The target was thioredoxin from Sinobacterium caligoides.

Target sequence: MQESLPAYQKDLAVILEHIDRRDSFVLNIVADWCTDCTERQAPLMAGFVERLNDESILTVQLLAQHEKNEYLSPEHCSFVAKLGGHGFPRTVAFINGIADSESYVEVVEEHTMKKLADKFIQKLRAN

Starting antibody Fv, VH and VL: VH: EVKLVESGGGLVKPGGSLKLSCAASGFTFKDYYMSWVRQTADKRLEWVASIDKDGDAYYSGSVKGRFTISRDIARNILYLQMSSLRSEDTAMYYCARQTLVNNVMNHWGQGTLVTVSS VL: DVVVTQTPLSLPVSLGDQASISCRSSEVLLNSNGNNYLEWYLQKPGQSPKLLIYKASTLQPGVPDRFSGSGSGTDFTLKISRVEAEDLGVYYCFDNINNQGKFGGGTKLEIK

Predicted complex (target, then binder):
Amino acid sequence: MQESLPAYQKDLAVILEHIDRRDSFVLNIVADWCTDCTERQAPLMAGFVERLNDESILTVQLLAQHEKNEYLSPEHCSFVAKLGGHGFPRTVAFINGIADSESYVEVVEEHTMKKLADKFIQKLRAN
Amino acid sequence: EVKLVESGGGLVKPGGSLKLSCAASGFTFKDYYMSWVRQTADKRLEWVASIDKDGDAYYSGSVKGRFTISRDIARNILYLQMSSLRSEDTAMYYCARQTLVNNVMNHWGQGTLVTVSS
Amino acid sequence: DVVVTQTPLSLPVSLGDQASISCRSSEVLLNSNGNNYLEWYLQKPGQSPKLLIYKASTLQPGVPDRFSGSGSGTDFTLKISRVEAEDLGVYYCFDNINNQGKFGGGTKLEIK
């Protein structure tokens, strides 16, 4: 990575802390080798995060892999496996520290990203 | 991107009336709860009134019967009609938008000053 | 009537100190969903109030993690682990249960 990391990208330890505190938030999981993540979704991420933050919904991103099939650590592998495993980019809501049963893979177009943000707002509103 | 701009403040005598406006942009106005909050010179904050997405209004005891919150959905304007004004109504009046999820006031305007003095 | 009491009214600090602000409500803020409907706001000089914390302990996005909120029921605390110059201003707690709210009287965080 030759550019600074976006402010919404966080280490796994930070994300695990939110889970331990039973926070509600949105998690986006990406990989550096994934062109859907780096070329298609990345330009849309700031707007997606801003839309959710505007509703006071914390939105964070986890980098899972630098290279294909190589997780950053065994802990990253275990964590991502619990959320559905391979399939990037993946986006999932946590509600009171518990991952929602539905996650969304390969949402990479502006229209569908906006709809996804609205879906998460509705999910958190219902709980 | 969310923007709230209050206007309509000024000097008014006790017993008088004044209508405040809050011009809103950057969100789907009709779907959100909105509130008026005032701050007196001693820096105390007081919630004044709220209006929900269905148009139902809620008031603090200090203003109930004297103030009316309303909105113009077509123009994205929130109003506060103040009547029977008293010196204790002197304050900076803020417009705030509440979130859909938790009804928290996460966006505030810059305020408009109301002075009630003889 | 609901009463919300903040202490202290003034909290002089040196930069780098820990700070702790207390808020008490005369009504129980814990609802049946397990959430405490208590918020914290900061008003910096010349600015409108800004939301810091809601549901007693949940940080608004963008708020530094040196801020934390705790408490349940009627007694709540805001802590700042290491005060920075940008943290100075007046802090308010807000009882947001039942869609009618009461602010605490405020706590001014200022340099000794």
């Amino acid at each position: 990575m030759q550019e600074s990391l976006p402010a919404y990208q966080k280490d796994l330890a930070v994300i695990l802390e939110h889970i331990d505190r039973r926070d509600s938030f949105v998690l986006n999981i990406v990989a550096d080798w994934c062109t859907d993540c780096t070329e298609r979704q990345a330009p849309l991420m700031a707007g997606f995060v801003e839309r959710l933050n505007d509703e006071s919904i914390l939105t964070v991103q986890l980098l899972a892999q630098h290279e294909k099939n190589e997780y950053l650590s065994p802990e990253h592998c275990s964590f991502v496996a619990k959320l559905g495993g391979h399939g990037f980019p993946r986006t999932v809501a946590f509600i009171n520290g518990i991952a929602d049963s539905e996650s969304y893979v390969e949402v990479v177009e502006e229209h569908t990203m906006k709809k996804l943000a609205d879906k998460f707002i509705q999910k958190l509103r219902a709980n | 991107e969310v923007k709230l701009v209050e206007s309509g403040g000024g000097l008014v005598k006790p017993g008088g009336s004044l209508k405040l406006s809050c011009a809103a942009s950057g969100f789907t106005f009709k779907d959100y709860y909105m509130s008026w909050v005032r701050q007196t010179a001693d820096k105390r904050l007081e919630w004044v009134a709220s209006i929900d997405k269905d148009g139902d209004a809620y008031y603090s005891g200090s203003v109930k019967g004297r103030f009316t919150i309303s909105r113009d959905i077509a123009r994205n304007i929130l109003y506060l009609q103040m009547s029977s004004l008293r010196s204790e109504d002197t304050a900076m009046y803020y417009c705030a938008r509440q979130t859909l999820v938790n009804n928290v006031m996460n966006h505030w305007g810059q305020g408009t000053l109301v002075t009630v003095s003889s | 009537d609901v009463v919300v009491t903040q202490t202290p009214l003034s909290l002089p600090v040196s930069l780098g100190d820990q700070a702790s602000i207390s808020c008490r409500s005369s009504e129980v803020l814990l609802n049946s969903n397990g959430n405490n409907y208590l918020e914290w706001y900061l008003q910096k000089p010349g600015q409108s109030p800004k939301l810091l914390i809601y549901k007693a302990s949940t940080l608004q996005p963008g708020v530094p993690d040196r801020f934390s909120g705790s408490g349940s029921g009627t007694d709540f605390t805001l802590k700042i682990s290491r005060v920075e110059a940008e943290d100075l201003g007046v802090y308010y707690c807000f009882d947001n249960i039942n869609n009618q709210g009461k602010f605490g009287g405020g706590t001014k965080l200022e340099i000794k």

All structures and changes in binding described here were computed by a structure prediction model, and none was measured at the bench.

The first step mutated L to K at position 100 of VH (numbering each chain sequentially), and computed binding fell sharply. This CDR-H3 leucine had rested against target E55, I121 and R125, with its backbone hydrogen-bonded to E55. With lysine, the antibody could not be placed reliably. A positive charge was probably unwelcome beside I121 and R125, and the starting design remained the running best.

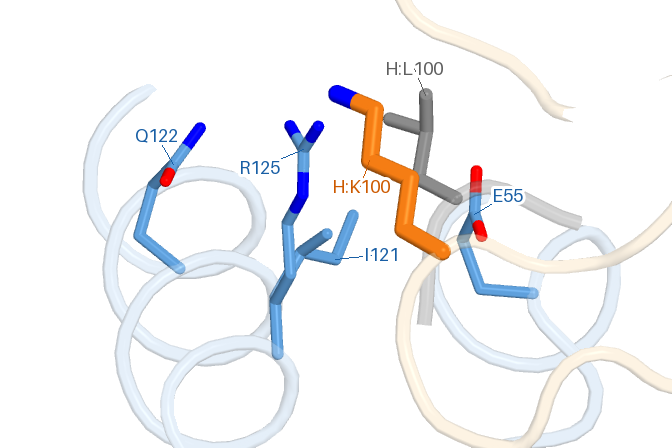
L to K at VH position 100, with the old side chain gray, the new one orange, and target E55, I121, Q122 and R125 blue. The close-ups each come from a single predicted structure, whose polar contacts are dashed; the text counts only contacts that most of the models share.

Next came V to P at position 101 of VH with Y to T at position 54 of VL, and the modelled interface deteriorated badly. VH V101 had touched target L124 and R125, while VL Y54, a framework residue, lay against target S56 and hydrogen-bonded to its backbone. No dependable complex emerged. Proline may have distorted CDR-H3, or threonine may have fallen short of S56.

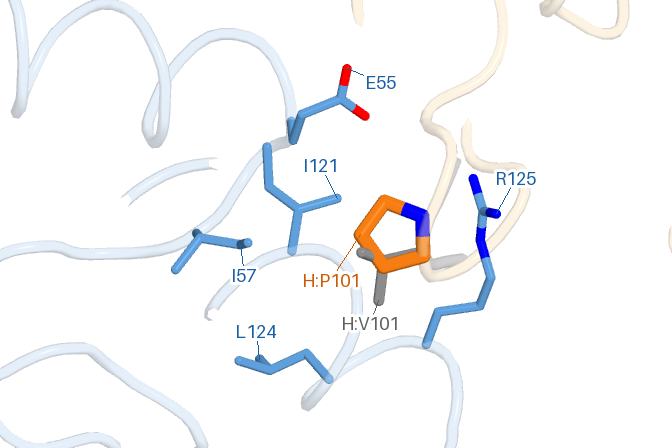
V to P at VH position 101, near target I57, L124 and R125.

Mutating P to N at position 61 of VL was predicted to weaken binding greatly. This CDR-L2 proline had nestled against target N53, S56 and L58, and without it the docking became uncertain. Its ring probably supplied a compact nonpolar surface and a stiff backbone, neither of which asparagine offers.

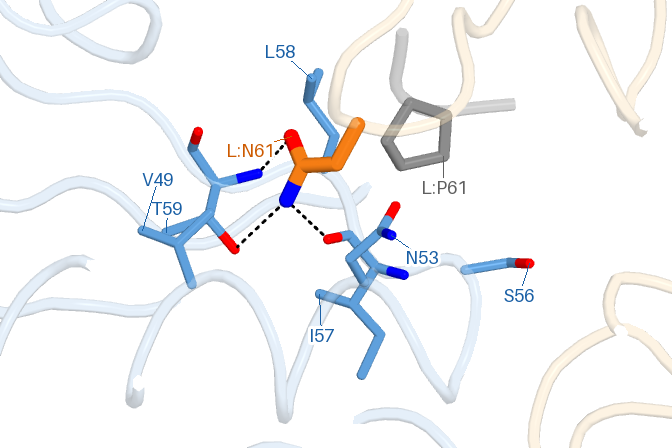
P to N at VL position 61, near target N53, S56 and L58.

The fourth step paired L to Q at position 100 of VH with N to D at position 33 of VL, and computed binding went down. VL N33, in CDR-L1, had made no consistent contact, whereas the leucine had packed against the target's C-terminal helix. Lost hydrophobic packing would fit both glutamine and the earlier lysine, but with two mutations and no trustworthy structure, the cause stayed open.

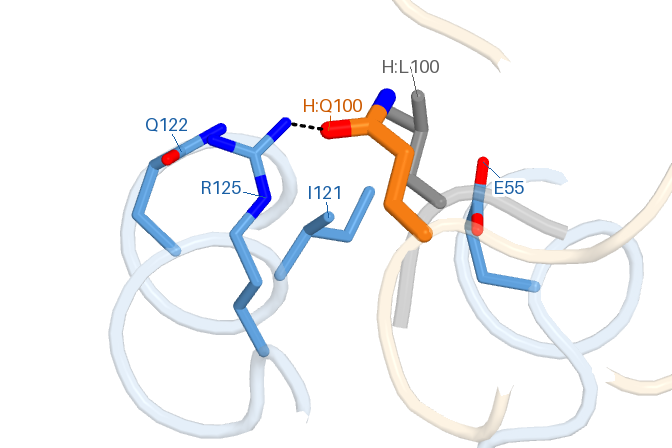
L to Q at VH position 100, beside target E55, I121 and R125.

With Y to T at position 32 and N to P at position 106, both in VH, the modelled interface deteriorated severely. Y32, in CDR-H1, had packed against and hydrogen-bonded to target E55. N106, in CDR-H3, had hydrogen-bonded to target S56 and the backbone of D54. The variant found no settled orientation, perhaps because threonine lacks tyrosine's reach, or because proline cannot donate a hydrogen bond.

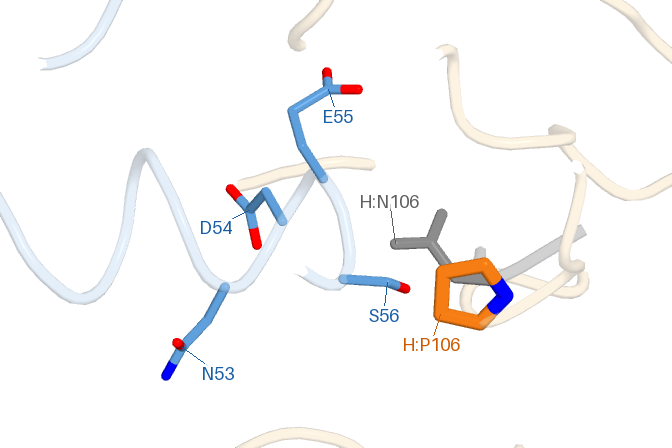
N to P at VH position 106, facing target N53, D54, E55 and S56.

On its own, N to E at position 106 of VH sent computed binding far down. The asparagine's bonds to target D54 and S56 gave way to an ill-defined complex. Like proline, glutamate lacks the amide's donor group, and it would also have brought a negative charge close to the target's acidic D54 and E55.

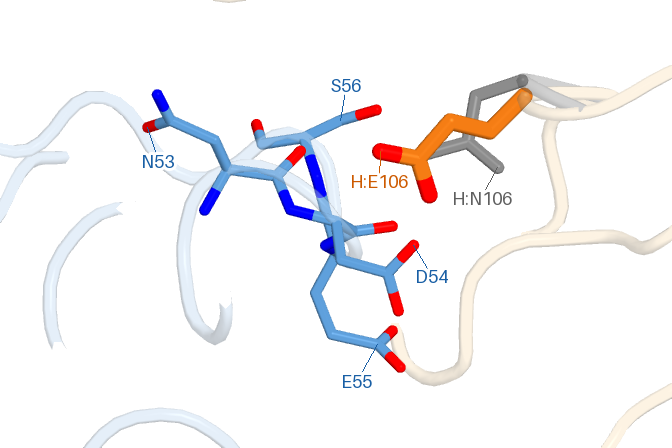
N to E at VH position 106, laid onto the earlier design's pose beside target D54, E55 and S56.

The seventh step, T to R at position 99 of VH with P to A at position 61 of VL, was predicted to weaken binding considerably. The CDR-H3 threonine had leaned on target E55, and the proline on N53, S56 and L58. The new contacts could not be read reliably. Arginine may have been too bulky, although losing the proline could have been enough.

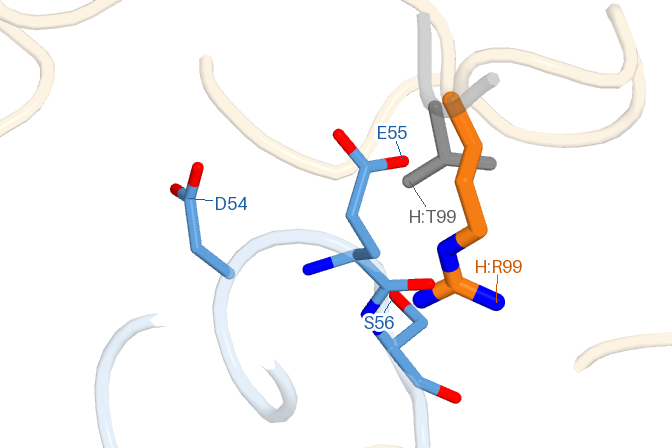
T to R at VH position 99, superimposed on the earlier design's pose near target D54, E55 and S56.

After R to H at position 97 of VH, computed binding dropped steeply. From the base of CDR-H3, the arginine had hydrogen-bonded to the backbone of target D54. Histidine, shorter and mostly neutral, presumably could not span that gap or complement the acidic surface, and no convincing complex formed in the model.

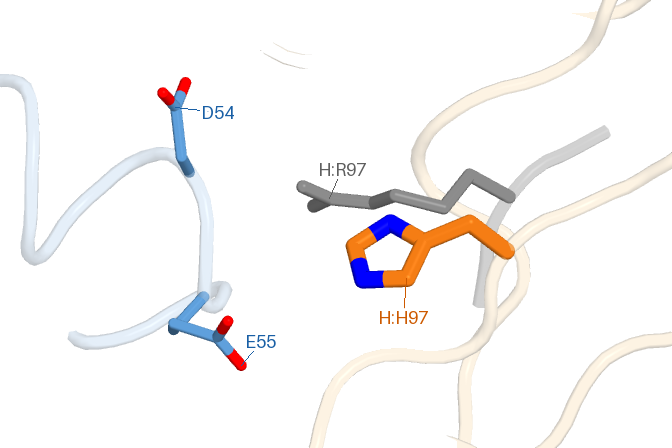
R to H at VH position 97, with target D54 and E55.

The ninth step was P to E at position 61 of VL, and the modelled interface deteriorated markedly. The proline's fit against target N53, S56 and L58 gave way to an uncertain placement. Since neutral asparagine had also fared badly, the missing ring seemed a likelier cause than the added charge.

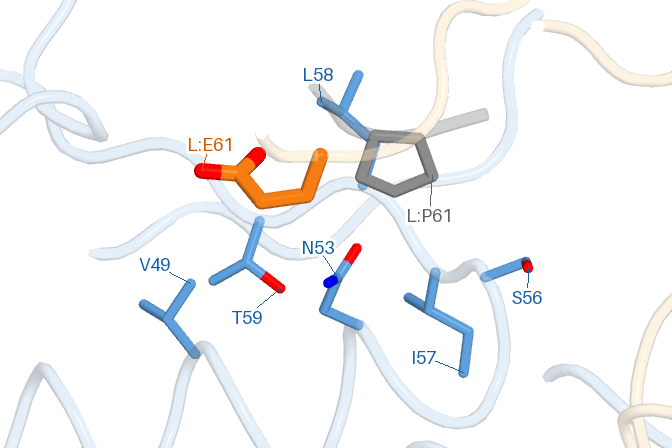
P to E at VL position 61, alongside target N53, S56 and L58.

Combining Y to Q at position 32 of VH with T to P at position 58 of VL was predicted to weaken binding substantially. The tyrosine had engaged target E55, while the CDR-L2 threonine had only grazed target D23. Without a clear pose, a lost tyrosine contact could not be told from a distorted loop. The starting design was still the running best.

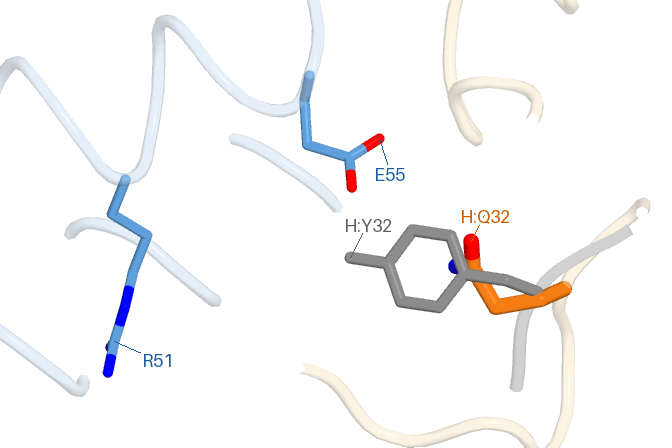
Y to Q at VH position 32, with target R51 and E55.

Mutating Q to N at position 60 of VL was predicted to strengthen binding, and this variant became the running best. The CDR-L2 glutamine had both packed against target S56 and hydrogen-bonded to it, and asparagine kept only the hydrogen bond. The contacts did not explain the gain, though a shorter amide may have been easier to hold in place.

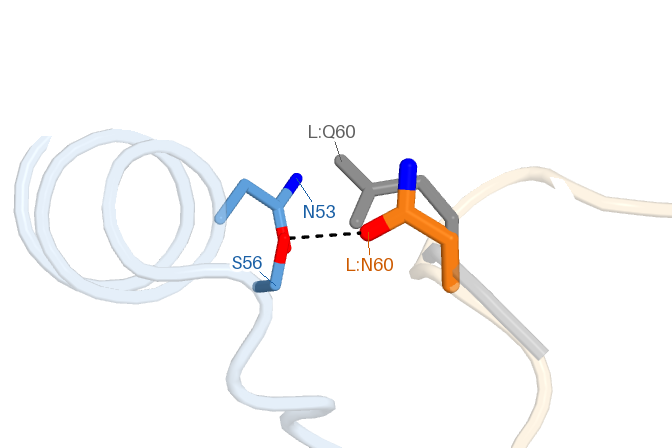
Q to N at VL position 60, near target N53 and S56.

On that background, P to K at position 61 of VL drove computed binding sharply down. The proline had been touching target N53, S56, I57 and L58, whereas the lysine variant could not be docked with confidence. Neutral, acidic and basic replacements had now all done poorly, pointing to proline's shape and rigidity, and the proline stayed.

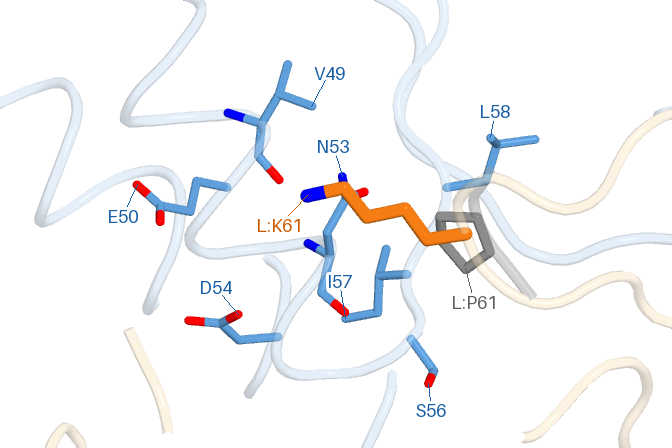
P to K at VL position 61, overlaid on the earlier design's pose near target N53, S56, I57 and L58.

The thirteenth step combined V to W at position 101 with H to R at position 107, both in CDR-H3 of VH, and the modelled interface improved. Tryptophan kept valine's contacts with target L124 and R125, reached I57 and hydrogen-bonded to the backbone of E55. Where histidine had merely brushed target D54, arginine formed a salt bridge.

Elsewhere, VH R97 gained its own salt bridge to D54 and VL T58 settled against target D23, while VH L100 lost its packing on target R125. Fuller hydrophobic contact and better charge pairing could both have helped, and this step did not separate them. Both mutations joined the running best.

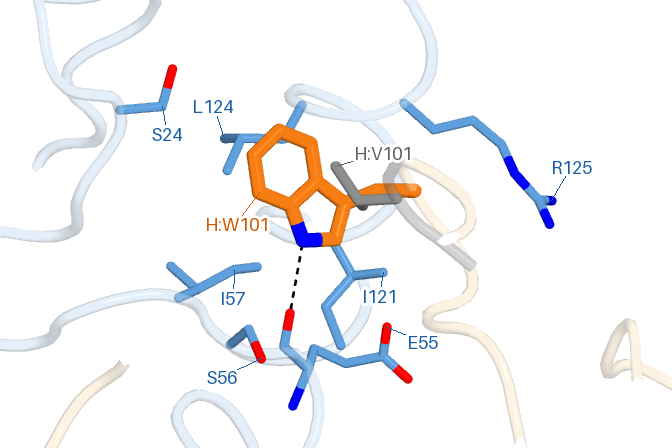
V to W at VH position 101, among target E55, I57, L124 and R125.

Then T to I at position 58 of VL brought computed binding down a long way. In the running best, the threonine both packed against target D23 and hydrogen-bonded to it, but isoleucine made only glancing contact. Both side chains are beta-branched, so the lost hydroxyl was the likeliest explanation, and threonine was retained.

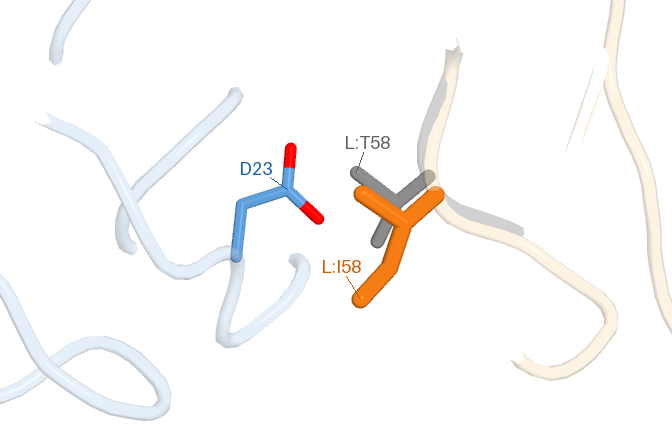
T to I at VL position 58, opposite target D23.

Reverting R to H at position 107 of VH was predicted to weaken binding. Histidine hydrogen-bonded to the backbone of target D54, and VH V2 came to rest against that residue, but the salt bridges from both VH R107 and VH R97 disappeared. Because VH W101 was still present, this showed that the arginine contributed in its own right, probably through charge pairing. It stayed in the running best.

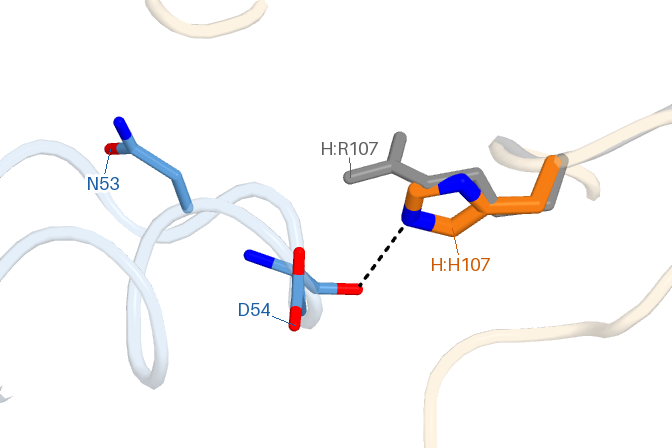
R to H at VH position 107, beside target N53 and D54.

With Y to R at position 32 of VH, computed binding went up, and the mutation was kept. The tyrosine's hydrogen bond and packing with target E55 were exchanged for a salt bridge. The aromatic ring was evidently dispensable when its replacement could pair with the glutamate's charge. Threonine and glutamine had offered no such charge, though each was tested only alongside another mutation.

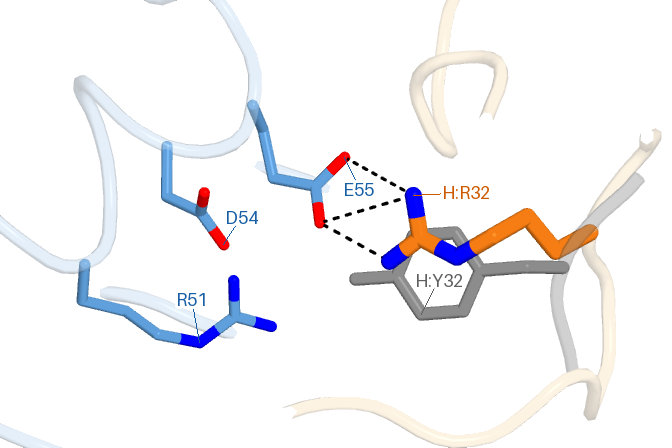
Y to R at VH position 32, near target R51, D54 and E55.

The best design overall carried Y to R at position 32, V to W at position 101 and H to R at position 107 in VH, plus Q to N at position 60 in VL. Its interface was modelled with confidence, and its predicted binding was far stronger than at the start.

Final design: VH: EVKLVESGGGLVKPGGSLKLSCAASGFTFKDRYMSWVRQTADKRLEWVASIDKDGDAYYSGSVKGRFTISRDIARNILYLQMSSLRSEDTAMYYCARQTLWNNVMNRWGQGTLVTVSS VL: DVVVTQTPLSLPVSLGDQASISCRSSEVLLNSNGNNYLEWYLQKPGQSPKLLIYKASTLNPGVPDRFSGSGSGTDFTLKISRVEAEDLGVYYCFDNINNQGKFGGGTKLEIK

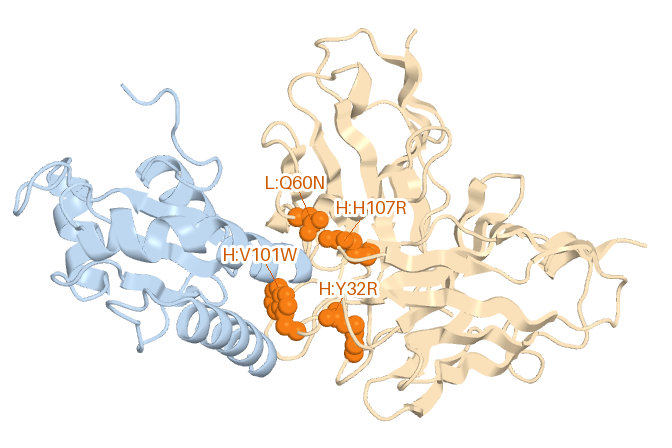
The whole final complex, with the target pale blue, the binder pale orange and the side chains that differ from the start as orange spheres.

Taken together, the predictions favored a binder built around target D54, E55 and S56. The two acids were best met by arginines, with VH R97 and R107 on D54 and VH R32 on E55. Target S56 suited neutral hydrogen-bonding partners, namely VH N106, VL Y54 and VL N60. On one flank, hydrophobic VH L100 and W101 covered target I57, I121 and L124, with VH T99 resting on E55. The light chain added a rigid proline at position 61 against target N53, S56 and L58, and a threonine at position 58 to hydrogen-bond with target D23.

The predictions argued against polar or charged replacements at VL 61, a hydrophobic isoleucine at VL 58, an acid at VH 106, and histidine in place of arginine at VH 97 or 107. Positive charge was favored where it could form a salt bridge with a target carboxylate, and disfavored where it displaced nonpolar packing, as lysine did at VH 100 and VL 61.